Researcher: The surface this antibody Fv covers combines strands, their adjoining loops and a helical region rich in lysine, arginine and leucine. It belongs to a DUF4102 domain-containing protein from Sphingomonas.

The target sequence is: MALTALAIRNAKPRAKPHKLADAHSLYLLITPSGAKYWRLGYRFLDKQKTLALGVWPDVGLAEARDKRDAARKLIADSVDPLIETRRRKLCAQIDATIFQGCRRGMVS

The starting heavy and light chains are: VH: EVQLVESGGGLVQPGRSLRLSCAASGFTFSRYFMHWARQVPGKGLEWVSGISSSGSYTEYADSVKGRFAMSRDNAKNSLYLEMNSLRTEDTALYYCAKNDDGGFIVFYFAMYVWGQGTTVTVSS VL: DIQMTQSPSSLSASVGDRVTITCRASQSIDNHLSWYQQKPGKAPKLLINSADFLESGVPPWFSGSGSGTDFTLTISSLQPEDFATYYCQQYYDMRGTFGQGTKVEIK

The predicted pose of the binder on its target:
């Protein structure tokens, strides 16, 4: 049921996009052109959403699972992983000492 | 400061080859997907090709697939586009572009930083 | 291929006007859409990522909205520096298709 690196390498494109499921709503989307995209389905505030986690083989199976697990922890804390990623990008562009809202878990 | 500087453009005859280069600075080049896009003077933008951070995966627009080959040298912070069997419709200003931040969880294909471009003219 | 259709192809507006540009995808692309501004003789500039996220340094009178197939770029009060051509681009996959562009001109 869970994916293996061999199964991913051997997966062939089809006429229409198709998915290879791993666990906990992580899947690999295979496009007709042969691209293999890591996606994570999740629900947040009563909406079904998807995250793009990267492209195989640039992001391997272990890294995709790590990203899934990090996203699931955020969801459990009522934080949308999409919004958190945007926030961290903004904070990397701004001096964090000026904008305290950039630091996750900051106590001040 | 993030900078991308394209070079290698010029005038070539149909059927000939040309190699474009893009020199990158101001960021960790090896962490980012890179793109080529082009624009015919007075016309819209067209995506040409993309390459993964390691160079292990490339993708091409149908109009150039089989004729163009994209590569990168992460040790030299350089991106390349080998253009073979050039046609008059390949005449354009060619941009290289750095993908959006691929840092935390979510991955983007948005073209965040663009070079100023290098002109390729294909004519007899 | 995912087709991106922008509307209108051009428009004329005055400083202070509210401008709305739309982009429609031929299939759902979730929120995987970016907006670019291009001034004559310049490279495109990324304005909006993920349909509604303003990039750093983008003026607050720009906004984006939409998901699925229908997307909007709004300039709430057009400034002199905002006369340019605007492009949407899907990035649901790496083969990122651009819209044909919308030229915003001085009325």
């Amino acid at each position: 049921m869970a994916l293996t690196a061999l199964a991913i390498r051997n997966a062939k494109p089809r006429a229409k996009p198709h998915k290879l499921a791993d666990a906990h709503s992580l899947y690999l989307l295979i496009t007709p052109s042969g691209a293999k995209y890591w996606r994570l389905g999740y629900r947040f505030l009563d909406k079904q959403k998807t995250l793009a986690l990267g492209v195989w083989p640039d992001v391997g199976l272990a890294e995709a699972r790590d990203k899934r697990d990090a996203a699931r922890k955020l969801i459990a804390d009522s934080v949308d992983p999409l919004i958190e990623t945007r926030r961290r990008k903004l904070c990397a562009q701004i001096d964090a000492t000026i904008f305290q809202g950039c630091r996750r878990g900051m106590v001040s | 400061e993030v900078q991308l500087v394209e070079s290698g453009g010029g005038l070539v005859q149909p059927g000939r080859s040309l190699r474009l280069s893009c020199a990158a600075s101001g960021f960790t080049f090896s962490r980012y997907f890179m793109h080529w896009a082009r624009q015919v003077p007075g016309k819209g933008l067209e995506w040409v090709s993309g390459i993964s951070s390691s160079g292990s995966y490339t993708e091409y627009a149908d109009s150039v697939k089989g004729r163009f080959a994209m590569s990168r040298d992460n040790a030299k912070n350089s991106l390349y586009l080998e253009m073979n069997s050039l046609r008059t419709e390949d005449t354009a200003l060619y941009y290289c572009a750095k993908n959006d931040d691929g840092g935390f969880i979510v991955f983007y294909f948005a073209m965040y930083v663009w070079g100023q471009g290098t002109t390729v003219t294909v004519s007899s | 291929d995912i087709q991106m259709t922008q509307s209108p192809s051009s428009l004329s507006a005055s400083v202070g006007d509210r401008v709305t540009i739309t982009c429609r995808a031929s299939q759902s692309i979730d929120n995987h859409l970016s907006w670019y501004q291009q001034k004559p003789g310049k490279a495109p500039k990324l304005l909006i990522n993920s349909a509604d996220f303003l990039e750093s340094g983008v003026p607050p009178w720009f906004s984006g909205s939409g998901s699925g197939t229908d997307f909007t770029l709004t300039i709430s009060s057009l400034q002199p520096e905002d006369f340019a051509t605007y492009y949407c681009q899907q990035y649901y996959d790496m083969r990122g298709t651009f819209g044909q562009g919308t030229k915003v001109e001085i009325k």

Modeller: Every structure and effect here comes from comparing predicted interfaces, not from measurement. Numbering runs sequentially along each chain, without an antibody scheme. I mark binder residues heavy or light; the rest are the target's.

Researcher: The first mutant has light H32F in CDR-L1 and light D93I in CDR-L3. The histidine grazes R39 and A52, and the aspartate rests on Y37. Would the binder bind better or worse?

Modeller: Better, in the prediction, so this becomes the incumbent, the best design so far. Light F32 packs against R39, T50 and A52, and light I93 stays on Y37. Nonpolar side chains plausibly suit these strands, though I can't divide the credit.

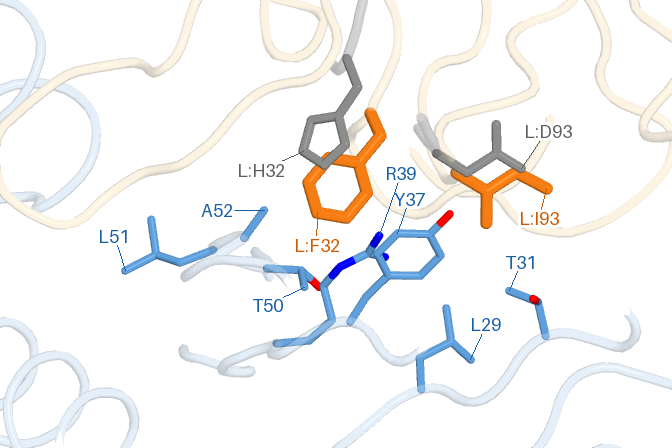
Light H32F and D93I near Y37, R39, T50 and A52, with old side chains gray, new ones orange and target residues blue. Throughout, dashed lines are the polar contacts of just the one model drawn; a bond that most other predictions lack is treated as absent in the text.

Researcher: Heavy F107, in CDR-H3, hydrogen-bonds backbone to backbone with A52 and lies on G54 and V55. Is the predicted effect of heavy F107W, with light F32H at R39, T50 and A52, positive, negative or null?

Modeller: Negative. The tryptophan keeps the backbone bond and covers L53 and G54, while the histidine only brushes its neighbours. Lost light-chain packing may be the cost, but the tryptophan could contribute.

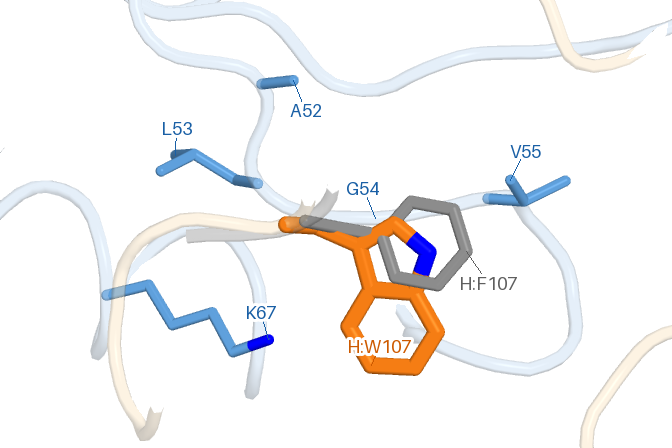
Heavy F107W beside A52, L53, G54 and V55.

Researcher: How is modelled binding affected by heavy F107H at that same site, plus light S50G, whose CDR-L2 serine skims L82?

Modeller: It isn't, really, and the incumbent stays. The histidine retains the A52 bond, packs against L53 and G54 and hydrogen-bonds to K67; the glycine just grazes R86. A backbone bond needs no particular side chain, which may explain the tolerance.

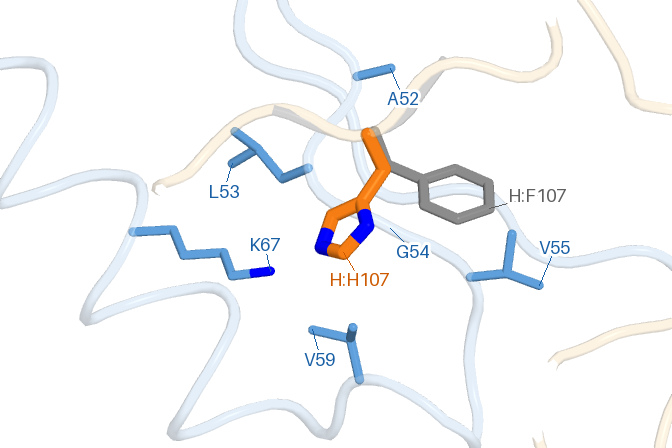
Heavy F107H with A52, L53, G54 and K67.

Researcher: Heavy I105 sits against K67 and A71, and light M94 makes a backbone hydrogen bond to Y37. What are heavy I105Y and light M94W likely to do to binding?

Modeller: Likely diminish it, as modelled. The tryptophan preserves the Y37 bond, but the tyrosine lies against L74 and P81 instead, and heavy F104 loses L74. Crowding is a possible reason, with neither replacement isolated.

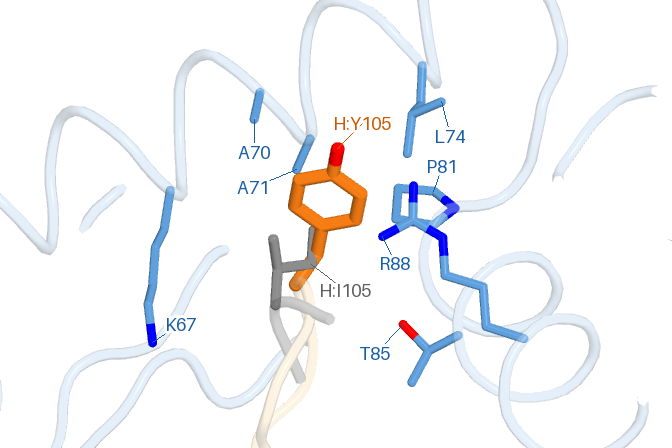
Heavy I105Y among K67, A71, L74 and P81.

Researcher: Light F32 covers R39, T50 and A52, and light I93 covers Y37. Would binding be better or worse after light F32Y and I93D?

Modeller: Worse, the prediction says. The tyrosine hydrogen-bonds to the backbone of T50 and A52 but no longer packs against R39 or T50, and the aspartate still meets Y37. Burying polar groups may cost more than the new bonds repay.

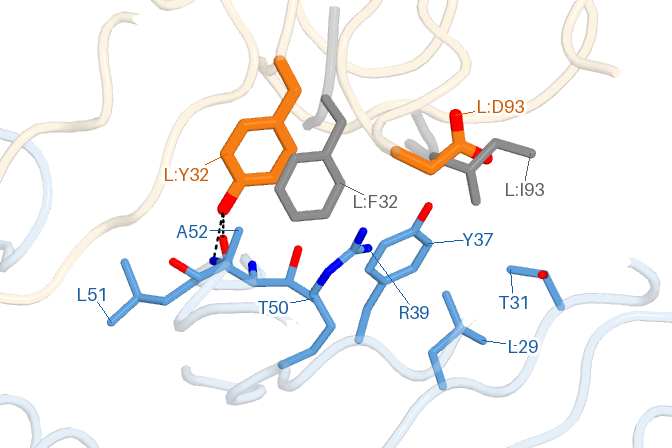
Light F32Y and I93D facing Y37, R39, T50 and A52.

Researcher: Heavy Y108 leans on L82. Light Y92 leans on L29 and makes a backbone hydrogen bond to R39. Is the effect of heavy Y108F and light Y92F on affinity positive, negative or null?

Modeller: Null, by the prediction, so neither is kept. Both rings hold their contacts, and heavy F108 adds R86. The hydroxyls appear to contribute little.

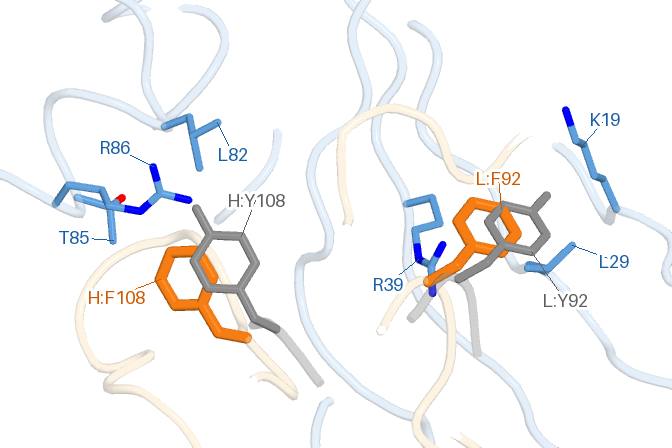
Heavy Y108F and light Y92F with L29, R39, L82 and R86.

Researcher: Heavy Y112, at the end of CDR-H3, hardly reaches K89. How is binding affected by heavy Y112D?

Modeller: No real change is predicted. The aspartate finds no lasting partner on the target, so its charge is probably too peripheral to help.

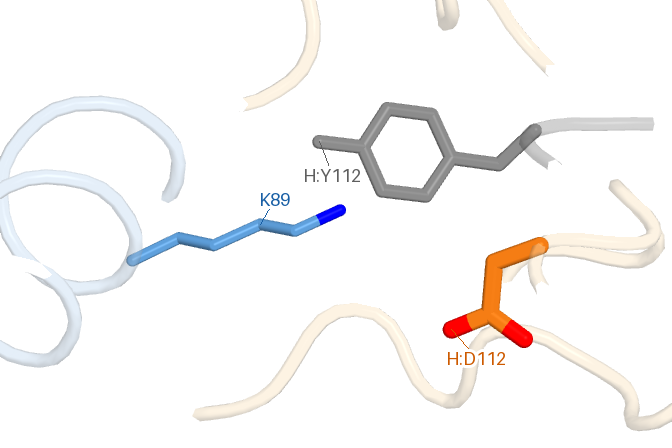
Heavy Y112D and the target's K89.

Researcher: Heavy F104 lies across L74, T85 and R88 in the helices. What is heavy F104Y likely to do?

Modeller: Likely nothing to predicted binding. The tyrosine packs only against R88, and heavy I105 loses K67, while heavy D100 gains packing on K89. The contacts don't readily explain the tie.

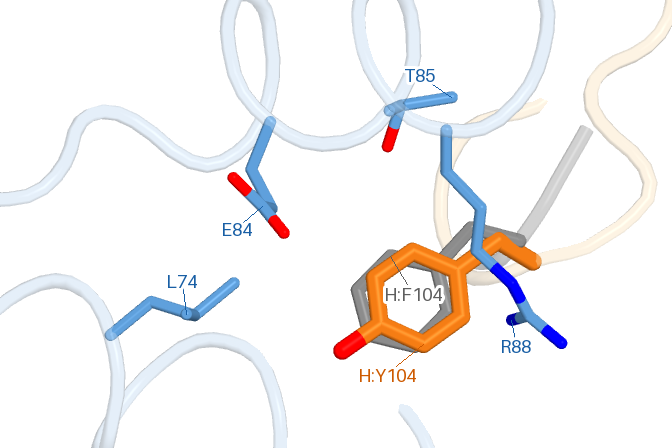
Heavy F104Y next to L74, E84, T85 and R88.

Researcher: In CDR-H3, heavy N99 has no persistent target contact, and heavy Y108 touches L82. Better or worse after heavy N99D and Y108I?

Modeller: Better, as computed, and both join the incumbent. The isoleucine packs against L82 and R86, heavy V106 gains P81, and heavy F109 trades Y37 for A52. The aspartate has no steady partner, but might shape the loop or complement the nearby positive charge. Either replacement could be responsible.

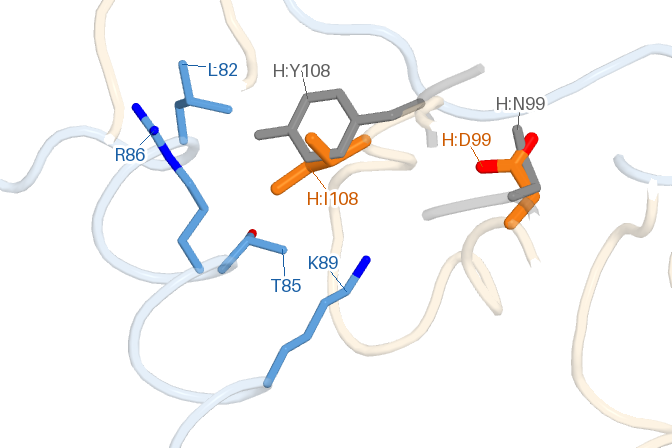
Heavy Y108I and N99D with L82, T85, R86 and K89.

Researcher: Heavy S53, in CDR-H2, only brushes D58. Is the expected effect of heavy S53Y positive, negative or null?

Modeller: Null, and the serine stays. The ring settles against D58, but an exposed carboxylate probably offers it little nonpolar surface to bury.

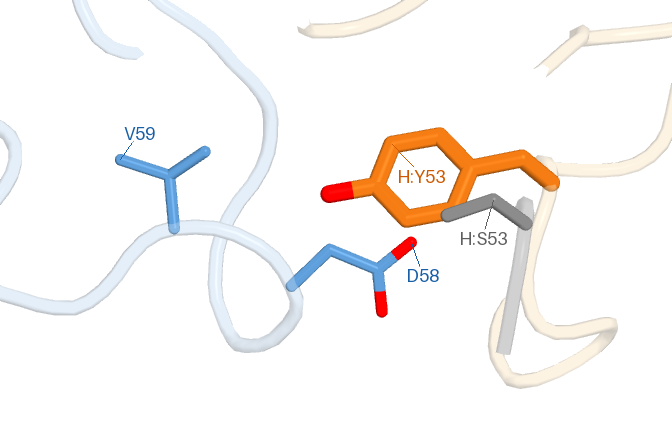
Heavy S53Y beside D58 and V59.

Researcher: Heavy F107 now packs on A52 as well as bonding to its backbone, and light S50 skims L82 and R86. How is binding affected by heavy F107L with light S50F?

Modeller: Negatively, in the model. The leucine keeps the backbone bond and touches A52 and G54. Light F50 takes up L82, while heavy I108 loses L82 and R86, and heavy V106 loses P81. The new ring may displace CDR-H3, though the leucine could share the blame.

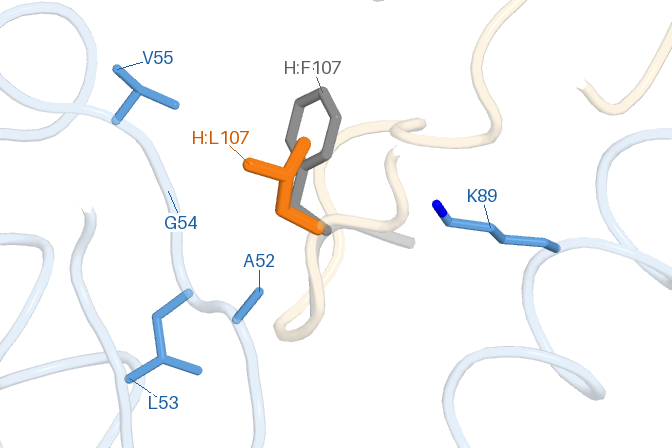
Heavy F107L along A52, L53, G54 and V55.

Researcher: Heavy D101 forms a salt bridge with K89, and light F32 rests on R39, T50 and A52. What are heavy D101L and light F32W likely to do?

Modeller: Likely diminish binding, and the predicted drop is large. The leucine touches T85 but cannot pair with K89. The tryptophan hydrogen-bonds to T50 and packs against L51 and A52, giving up R39. Lost charge pairing and extra bulk are both plausible causes.

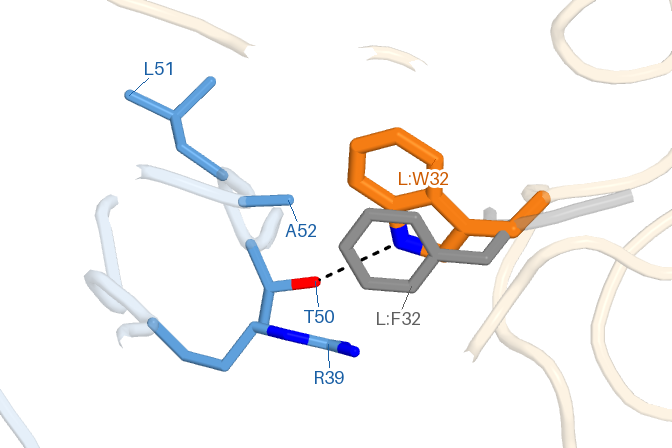
Light F32W with R39, T50, L51 and A52.

Researcher: Heavy D100 also forms a salt bridge with K89. Would binding be better or worse after heavy D100R alone?

Modeller: Far worse, according to the prediction. The bridge goes, and the arginine ends up near R86. Heavy F104 loses E84 and T85, and heavy I108 loses R86. Repulsion in place of attraction seems to unsettle the loop's hold on this helix.

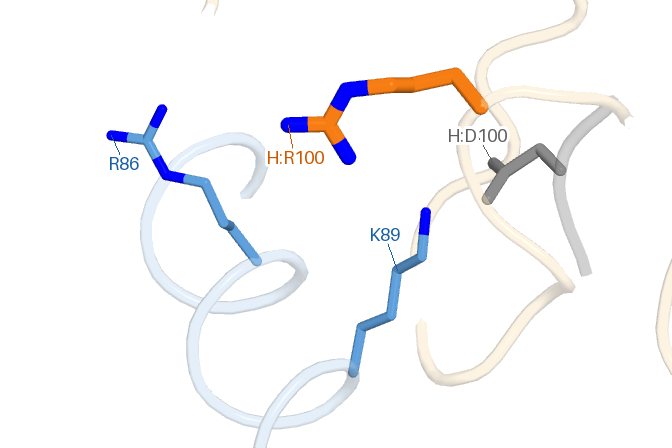
Heavy D100R near R86 and K89, with the old binder superimposed on the new pose.

Researcher: Heavy I108 packs against L82 and R86. Is the effect of heavy I108V positive, negative or null?

Modeller: Null, as predicted, so isoleucine remains. Valine keeps R86 but loses L82, and light E55 gains a salt bridge with R86. A slightly smaller branched side chain appears sufficient.

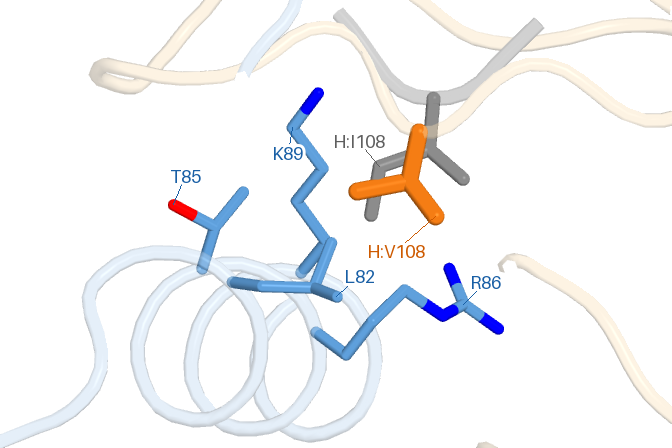
Heavy I108V facing L82, T85 and R86.

Researcher: Heavy F104 currently spans L74, E84, T85 and R88. How is modelled binding affected by heavy F104N?

Modeller: Negatively. That packing disappears, leaving a backbone hydrogen bond to K67. Since tyrosine is tolerated with reduced contact, I infer that a large ring matters more than any particular partner.

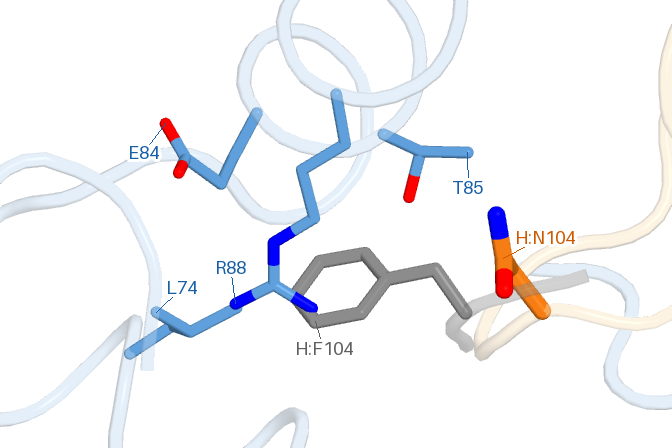
Heavy F104N with L74, E84, T85 and R88.

Researcher: Heavy S56, in CDR-H2, just grazes D58. What is heavy S56R likely to do to binding?

Modeller: Likely enhance it, by the prediction, and this mutant becomes the incumbent. The arginine lies against P57 and hydrogen-bonds to its backbone, and heavy S52 gains packing on D58. The longer side chain presumably helps by reaching a loop where serine falls short.

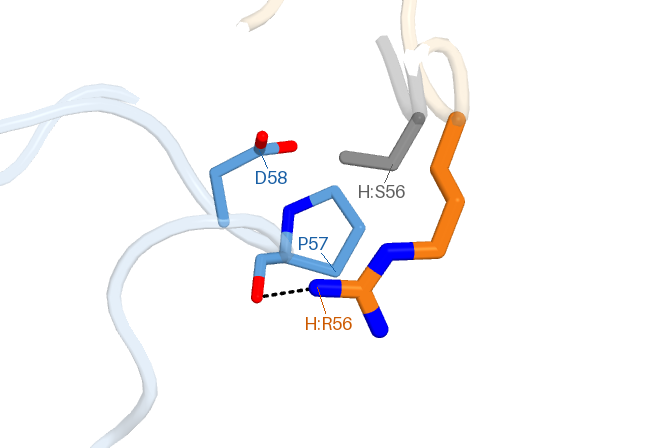
Heavy S56R beside P57 and D58.

Researcher: Heavy I105 now sits on A70 and A71, and light I93 on Y37. Better or worse after heavy I105L and light I93Y?

Modeller: Worse in the model, despite broader contact. The leucine keeps both alanines and adds packing and a backbone hydrogen bond at K67. The tyrosine spreads over L29, T31 and Y37. The contacts don't explain the loss or show which replacement causes it.

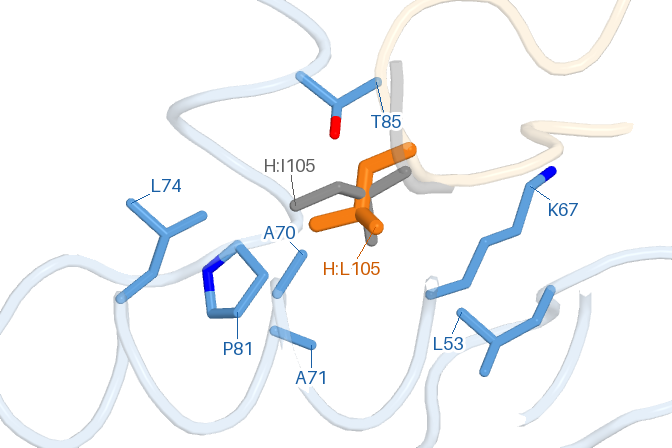
Heavy I105L among K67, A70 and A71.

Researcher: Heavy F104 still covers L74, E84, T85 and R88, and light F53 packs against R86 and L90. Is the predicted effect of heavy F104Y with light F53I positive, negative or null?

Modeller: Null, so the incumbent holds. The tyrosine only brushes K67 and R88, and the isoleucine moves to L82. Gains elsewhere, such as heavy I105 on K67 and heavy F107 on L53, may offset the lost contacts.

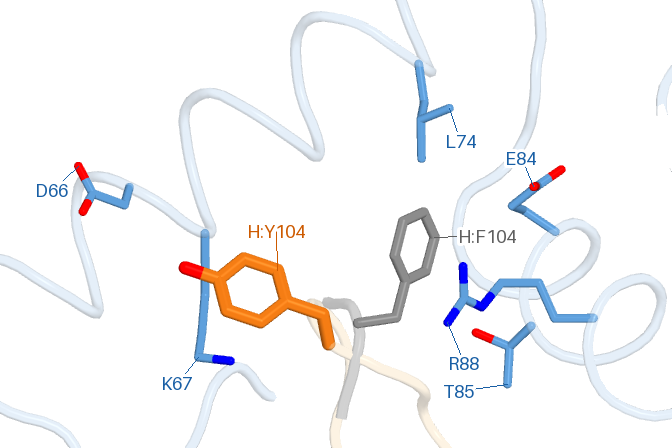
Heavy F104Y with K67, L74, E84, T85 and R88.

Researcher: Which design comes out best overall?

Modeller: The one carrying light H32F and D93I with heavy S56R, N99D and Y108I. It is predicted to bind far better than the start, with a confidently modelled interface.

Its sequence is: VH: EVQLVESGGGLVQPGRSLRLSCAASGFTFSRYFMHWARQVPGKGLEWVSGISSSGRYTEYADSVKGRFAMSRDNAKNSLYLEMNSLRTEDTALYYCAKDDDGGFIVFIFAMYVWGQGTTVTVSS VL: DIQMTQSPSSLSASVGDRVTITCRASQSIDNFLSWYQQKPGKAPKLLINSADFLESGVPPWFSGSGSGTDFTLTISSLQPEDFATYYCQQYYIMRGTFGQGTKVEIK

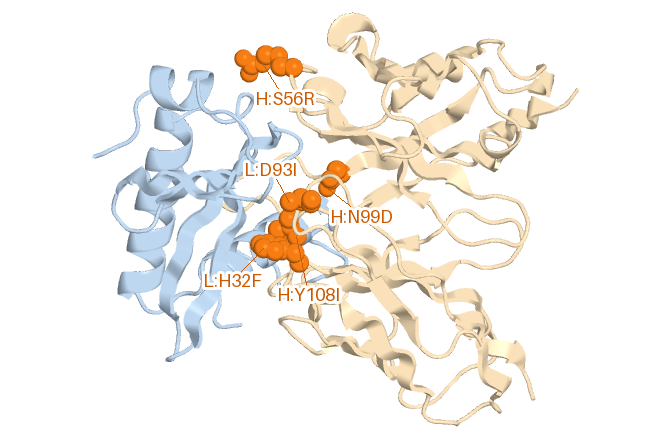
The final complex, with the target pale blue, the binder pale orange and side chains that differ from the start as orange spheres.

Researcher: What does this target want from a binder?

Modeller: At the helices, the predictions favor acidic residues facing K89, at heavy 100 and probably 101, and an aromatic ring at heavy 104. They favor keeping heavy I105 on A70 and A71 and heavy V106 around P81, L82 and T85. Isoleucine or valine serves at heavy 108, in the company of heavy D99.

On the strands, they favor phenylalanine at light 32 together with isoleucine at light 93, over R39, A52 and Y37. Backbone hydrogen bonds from heavy 107 to A52, light 92 to R39 and light 94 to Y37 survive the replacements tried there. At the target's loop, they favor arginine at heavy 56 reaching P57, beside the CDR-H2 serines that bond to D58.

They argue against a positive charge at heavy 100 and a small polar residue at heavy 104. With less certainty, because those replacements come in pairs, they discourage losing the acid at heavy 101, other rings at light 32, and added rings at heavy 105 or light 50, 93 and 94. Extra contact alone is no guarantee of better predicted binding.